Side-chain edits to an antibody against an XRE family regulator

The surface this antibody covers lies mostly near the N-terminus of its target, a bacterial transcriptional regulator of the XRE family. A proline-rich loop leads into a helical stretch that mixes hydrophobic and charged side chains, and a later helix borders the patch. Everything said here about structures and binding outcomes comes from computational prediction, not measurement.

Target sequence: MRMHNPPHPGEVLKSLCLEPLGLSVTEAAEALGVSRKTLSSILNGRAGISPEMAIRLSMAFGTSAESWLNQQSMFDLWQAERRGPKPRVRRFKPTHREPNNGLEPTH

Starting antibody Fv: VH: EVQLVQSGAEVKKPGASVKVSCKASGYDITFFPAHWVRQAPGQGLEWIGGIYLFIDLTKYRQKFQGRVTMTADTSTSTVYMELSSLRSEDTAVYYCARWGFDPDTGKYLTGLGVWGQGTLVTVSS VL: DVQVTQSPSSLSASVGDRVTITCRSSQSIQYGDGKSRLSWYLHKPGKAPQLLIYEASNRASGVPDRFSGSGSGTDFTLTISSLQPEDFATYYCMQEYKFQYTFGQGTKVEIK

The two are predicted to dock like this:
Amino acid sequence: MRMHNPPHPGEVLKSLCLEPLGLSVTEAAEALGVSRKTLSSILNGRAGISPEMAIRLSMAFGTSAESWLNQQSMFDLWQAERRGPKPRVRRFKPTHREPNNGLEPTH
Amino acid sequence: EVQLVQSGAEVKKPGASVKVSCKASGYDITFFPAHWVRQAPGQGLEWIGGIYLFIDLTKYRQKFQGRVTMTADTSTSTVYMELSSLRSEDTAVYYCARWGFDPDTGKYLTGLGVWGQGTLVTVSS
Amino acid sequence: DVQVTQSPSSLSASVGDRVTITCRSSQSIQYGDGKSRLSWYLHKPGKAPQLLIYEASNRASGVPDRFSGSGSGTDFTLTISSLQPEDFATYYCMQEYKFQYTFGQGTKVEIK
Repeated sequence: MRMHNPPHPGEVLKSLCLEPLGLSVTEAAEALGVSRKTLSSILNGRAGISPEMAIRLSMAFGTSAESWLNQQSMFDLWQAERRGPKPRVRRFKPTHREPNNGLEPTH
Repeated sequence: EVQLVQSGAEVKKPGASVKVSCKASGYDITFFPAHWVRQAPGQGLEWIGGIYLFIDLTKYRQKFQGRVTMTADTSTSTVYMELSSLRSEDTAVYYCARWGFDPDTGKYLTGLGVWGQGTLVTVSS
Repeated sequence: DVQVTQSPSSLSASVGDRVTITCRSSQSIQYGDGKSRLSWYLHKPGKAPQLLIYEASNRASGVPDRFSGSGSGTDFTLTISSLQPEDFATYYCMQEYKFQYTFGQGTKVEIK
């Protein structure tokens, strides 16, 4: 399902995981094996979820690492689609190959 | 757009169970906890419980503990509430809801900003 | 569990009146970031509740400026600065603290 206006993964982690479970940033950073600064950057939306961080989060919260990366990708795609003028991109059309007497179309 | 669409009205006898569905569209239910709220005739709003799929957590108001079960099916984007051992006092309109969300800031509105249309459950002899 | 007491239980007012509704929690509901997850709802018969205010003082999208919220910790207020005909309804506060949600008992606002 493509999400309209997906939350940043850091907002999910902060609001749905750490705050309701009563975990401080310091406690969570220690449990994840990362610096407090690294975790704080993610929680405040200044940094995204790397594959390594996704693995750590999956181990800590029992979520899949793919769920974190998918959320990050949806957020990044949504943000990219909101930026300025659309790029100018030409659609390629499929070509059909017909059998012939040993010759293939040139590129 | 974001929508919550609930199953239709139910009439049940005391002692039976009811399972109400809430189909979500326009968002991923994994990242938005679902909540169930009811209103009995002449009464106020009453929170029943919530399911937090992302952290695999379900919380119920204590008075419903042991009678309510909340589940979800992410493949159909549907959340369920089942209430067992029904009594006449369980006659109510049952709502599903989720947190609101501000797309400009990317932050949750930590209040119930999206509601289903409600499902009337009538428990009568 | 956190208890929430809402007052008054009902009131009658005229169009244009200023209306104030209070909500008090039995303990502080303030999180470590200073936020109190206290929200206000408008509910009319036959319709789903509508979120008006979240986190004590923030208006939800599309909510008119005449609605405002204030307070923190234990004491919270919803104010309607100039009551309109569409504002007669029952109003609820709701708190969330550590996965537990509690509604106030409601305030019925009737237009004279």

Numbering runs sequentially along each chain, not by an antibody scheme. Binder residues carry the label VH or VL, and unlabelled residues belong to the target. The starting design is the initial running best.

Trial 1 changes VH phenylalanine 101 to tyrosine and VL phenylalanine 99 to isoleucine. The VH ring lies against Asn5, Pro6 and Pro7, and the VL ring against Pro20 and Leu21. Predicted affinity is much higher, and both edits are carried forward. VH Tyr101 hydrogen bonds to the backbone of Asn5 and Pro6 while still touching Pro7, and VL Ile99 meets Glu19 and Pro20. The added hydroxyl plausibly suits a loop with exposed backbone groups, but this trial cannot separate the two edits.

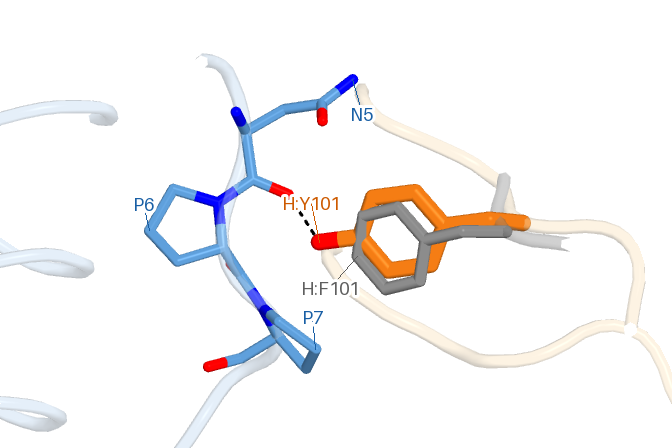
VH phenylalanine 101 (gray) to tyrosine (orange), with target Asn5, Pro6 and Pro7 in blue. In every panel, a dashed line is a polar contact in that particular model; the text goes by what most predictions agree on, which may be fewer bonds.

Trial 2 changes VL arginine 37 to tyrosine. The arginine forms a salt bridge with Glu19, while sitting near the like charge of Lys14. Predicted affinity is lower, so the arginine stays. The tyrosine only grazes those two residues, which suggests that losing the salt bridge costs more than easing the repulsion gains.

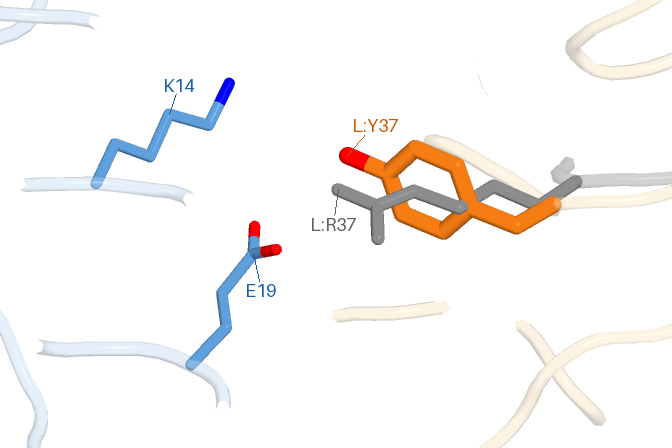
VL arginine 37 to tyrosine, beside target Lys14 and Glu19.

Trial 3 takes VH tyrosine 52, which rests on Pro20, to asparagine. Predicted affinity is about the same, and the edit is not kept. The asparagine hydrogen bonds to the backbone of Leu16, while VH Trp99 loses its contact with that leucine. A polar bond seems to replace hydrophobic contact of similar worth.

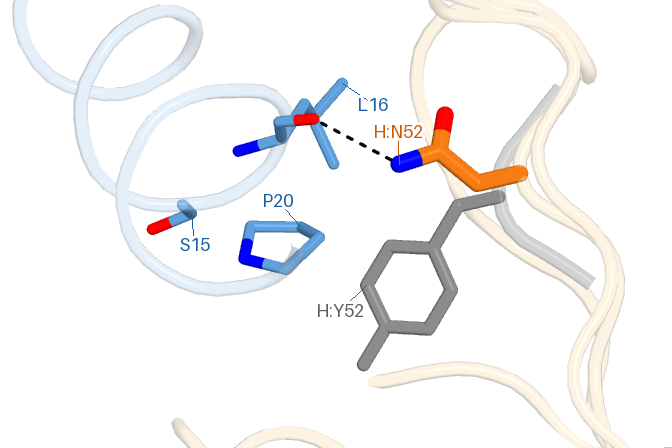
VH tyrosine 52 to asparagine, with target Ser15, Leu16 and Pro20.

Trial 4 changes VH tyrosine 108 to valine and VL arginine 37 to methionine. The tyrosine spans Pro7, Glu11 and Ser15, with a hydrogen bond from its backbone to Glu11, and the arginine pairs with Glu19. The variant has much lower predicted affinity and is dropped. It cannot be placed reliably on the target, so its contacts are unknown. Removing a broad ring and a salt bridge together may account for the loss.

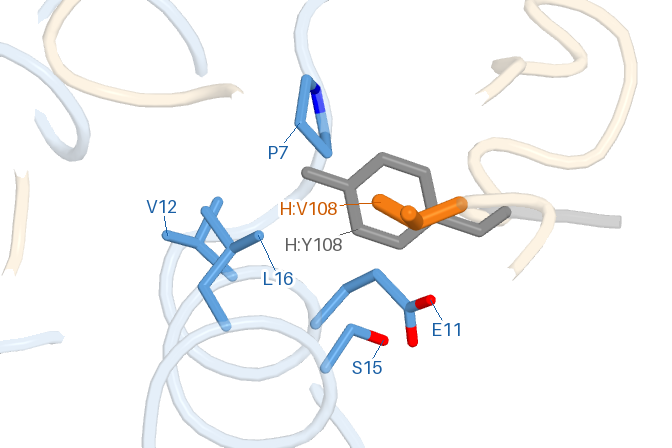
VH tyrosine 108 to valine, with target Pro7, Glu11, Ser15 and Leu16.

Trial 5 changes VH phenylalanine 31 to tryptophan and VH tyrosine 108 to proline. The phenylalanine touches Val12 and Gln71, and the tyrosine covers Pro7, Glu11 and Ser15. Predicted affinity is much lower, and neither edit is kept. The tryptophan retains both partners, but the proline only brushes Ser15, and VH Phe32, VH Trp99 and VH Tyr101 also lose contacts. Proline lacks both the aromatic ring and a backbone NH, making it a plausible cause, though the tryptophan may contribute.

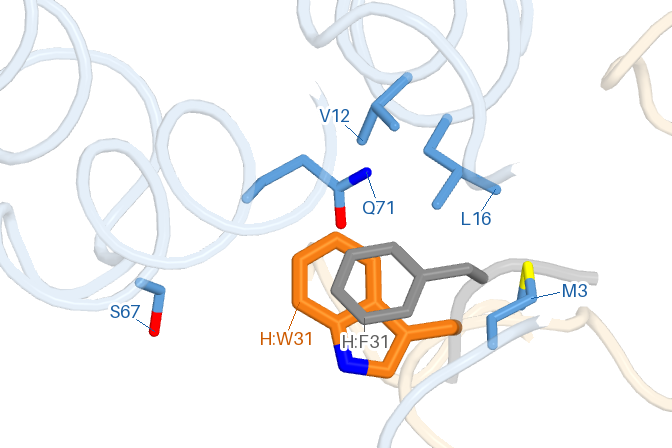
VH phenylalanine 31 to tryptophan, among target Met3, Val12, Leu16 and Gln71.

Trial 6 changes VH lysine 59 to isoleucine and VH threonine 105 to glutamate. The lysine hydrogen bonds to the backbone of Pro20, and the threonine just reaches Phe75. With predicted affinity essentially unchanged, the running best stands. The isoleucine skims Pro20 and the glutamate finds no lasting partner, so both positions appear peripheral.

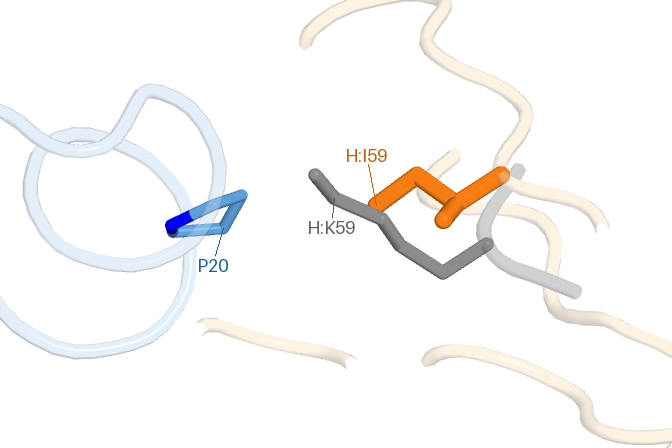
VH lysine 59 to isoleucine, next to target Pro20.

Trial 7 changes VH isoleucine 55 to leucine and VL aspartate 33 to tyrosine. The isoleucine sits against Cys17, Pro20 and Leu21, while the aspartate lightly touches Lys14. Predicted affinity comes out lower, and the pair is set aside. The tyrosine lies against Lys14, Glu19 and Val25, but the leucine makes only glancing contact with Leu16 and Cys17, and VH Leu57 loses Pro20. Moving the side-chain branch may spoil a hydrophobic fit, although losing the aspartate's charge could also matter.

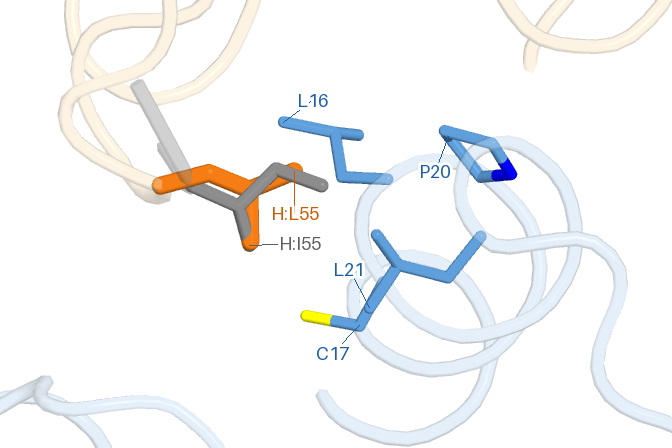
VH isoleucine 55 to leucine, with target Leu16, Cys17, Pro20 and Leu21.

Trial 8 changes VH tyrosine 52 to valine and VH tyrosine 108 to threonine. The former ring touches Pro20, and the latter Pro7, Glu11 and Ser15. Predicted affinity stays about level, and neither edit is carried forward. The valine scarcely reaches Leu16, and the threonine only grazes Glu11 and Ser15. Contacts gained between VH Phe31 and Leu16 and between VL Tyr31 and Glu19 may compensate, but others are lost, and the contacts do not fully explain this tolerance.

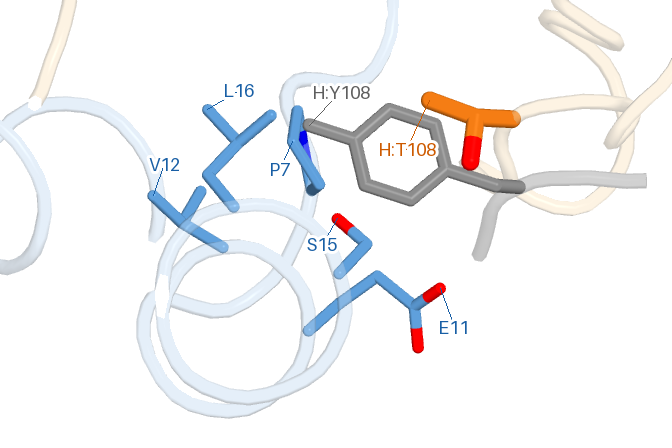
VH tyrosine 108 to threonine, with target Pro7, Glu11, Ser15 and Leu16.

Trial 9 changes VL aspartate 33 to glutamate and VL arginine 37 to lysine. The aspartate brushes Lys14, and the arginine bridges to Glu19. There is little change in predicted affinity, so the running best remains. The glutamate makes no persistent contact, while the lysine preserves the salt bridge. Read with trial 2, this suggests that positive charge matters more at VL position 37 than exact shape.

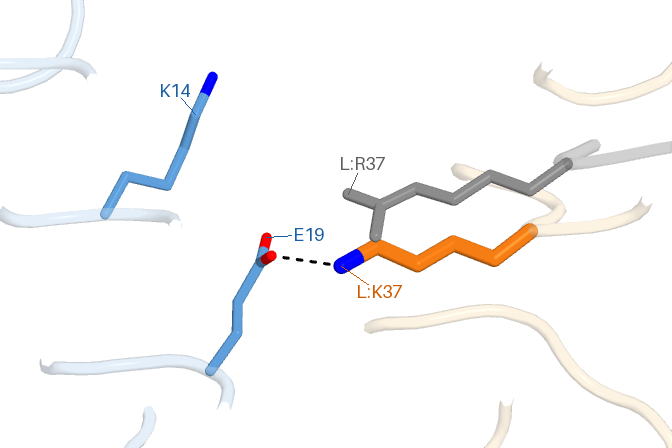
VL arginine 37 to lysine, beside target Lys14 and Glu19.

Trial 10 changes VH tyrosine 52 to asparagine and VH threonine 110 to lysine. The tyrosine rests on Pro20, and the threonine has no stable contact with the target. Predicted affinity is higher, and this variant becomes the running best. The asparagine again bonds to the backbone of Leu16, while the lysine adds a hydrogen bond to Ser15 and a salt bridge with Glu19. Because the asparagine alone is neutral in trial 3, the lysine probably supplies the gain, by itself or in concert with it.

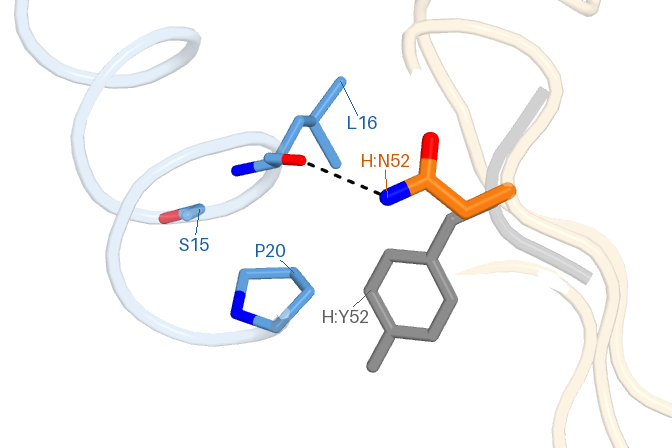
VH tyrosine 52 to asparagine, near target Ser15, Leu16 and Pro20.

Trial 11 takes VH tyrosine 27, which has no consistent target partner, to glycine. Predicted affinity holds roughly steady, and the tyrosine is retained. The glycine makes only faint contact with His4, so the ring probably contributes little to the interface.

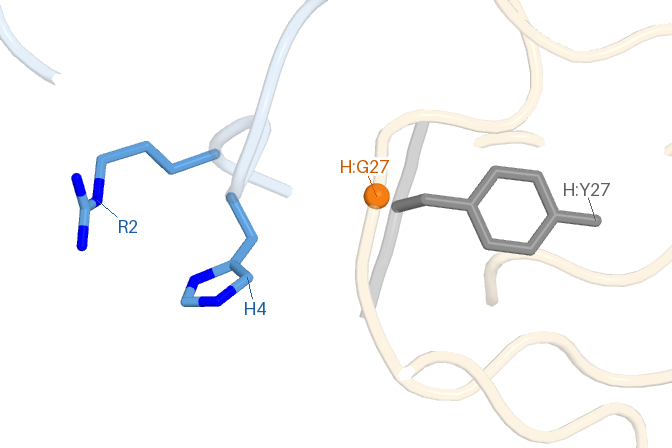
VH tyrosine 27 to glycine, with target Arg2 and His4.

Trial 12 changes VH isoleucine 55 to threonine and VH tyrosine 108 to asparagine. In the running best, the isoleucine touches Cys17 and Leu21, and the tyrosine covers Pro7, Glu11, Ser15 and Leu16. Predicted affinity is far lower, and both edits are discarded. The model gives no dependable arrangement of the complex. Smaller, polar side chains may leave two hydrophobic patches poorly covered, but the share of each edit is unknown.

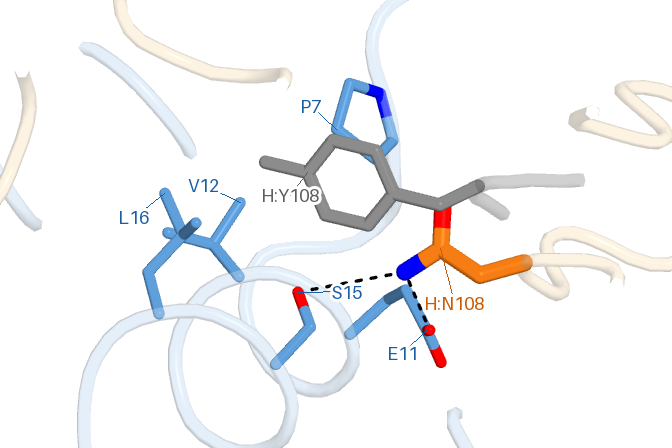
VH tyrosine 108 to asparagine, with target Pro7, Glu11, Ser15 and Leu16.

Trial 13 changes VL isoleucine 99, which touches Pro20, to phenylalanine, the starting residue. Predicted affinity is higher, and the edit is carried forward. The ring also lies on Pro20, while VL Tyr31 gains contact with Glu19 and VL Lys98 with Gly22. The larger side chain may seat the VL loops better, even though VL Asp33 now approaches the like charge of Glu19. This points to VH Tyr101 as the source of the gain in trial 1, although the surrounding sequence now differs.

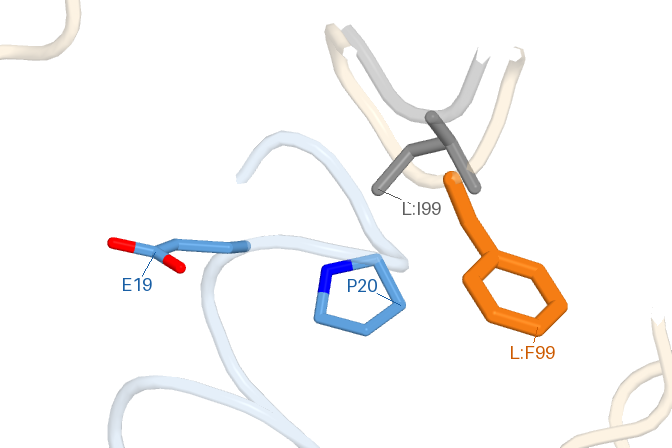
VL isoleucine 99 to phenylalanine, beside target Glu19 and Pro20.

Trial 14 changes VH proline 33 to tryptophan and VL lysine 98 to methionine. The proline sits on Leu16, and the lysine on Gly22. The result is lower predicted affinity, and neither edit is kept. The tryptophan meets Pro20 instead, the methionine has no regular contact, and a salt bridge between VL Asp33 and Lys14 disappears. The bulky ring may shift the interface, though either edit could be responsible.

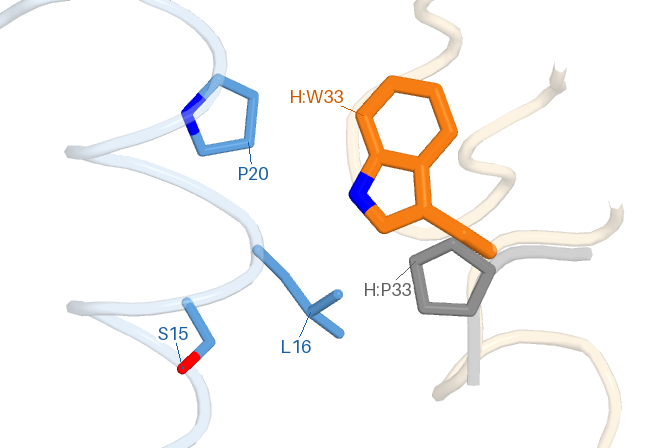
VH proline 33 to tryptophan, with target Ser15, Leu16 and Pro20.

The best design overall is that of trial 13, with a confidently modelled interface and much higher predicted affinity than the start. It differs from the start by VH Asn52, VH Tyr101 and VH Lys110.

Final sequence: VH: EVQLVQSGAEVKKPGASVKVSCKASGYDITFFPAHWVRQAPGQGLEWIGGINLFIDLTKYRQKFQGRVTMTADTSTSTVYMELSSLRSEDTAVYYCARWGYDPDTGKYLKGLGVWGQGTLVTVSS VL: DVQVTQSPSSLSASVGDRVTITCRSSQSIQYGDGKSRLSWYLHKPGKAPQLLIYEASNRASGVPDRFSGSGSGTDFTLTISSLQPEDFATYYCMQEYKFQYTFGQGTKVEIK

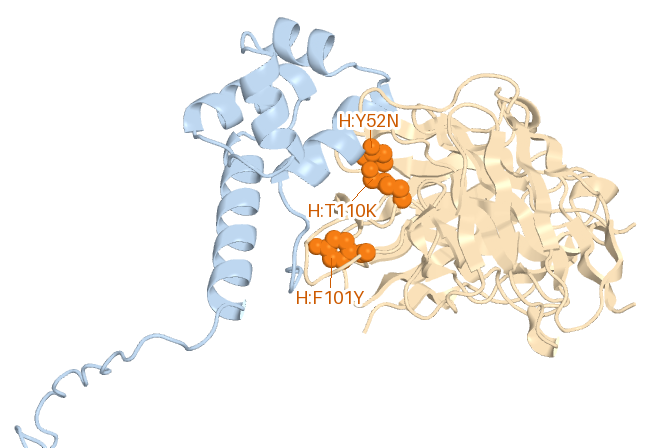
The final complex, with the target pale blue, the binder pale orange and the side chains that differ from the start as orange spheres.

Against this target, the predictions favor a hydrophobic centre flanked by well-placed polar groups. VH Phe31, VH Pro33, VH Phe54, VH Ile55 and VH Trp99 cover the patch around Val12, Leu16 and Cys17, and phenylalanine is preferred to isoleucine at VL position 99, against Pro20. On one flank, VH position 101 is best served by a ring that can hydrogen bond to the backbone of Asn5 and Pro6. On the other, Glu19 calls for positive side chains at VH position 110 and VL position 37. VH position 52 accepts either tyrosine or asparagine.

The predictions argue against removing the charge at VL position 37 and, on the weaker evidence of paired edits, against reshaping VH Ile55 or enlarging VH Pro33. Tyrosine is the safest choice at VH position 108: a variant with threonine holds level, but those with valine, proline or asparagine, each alongside another edit, have much lower predicted affinity.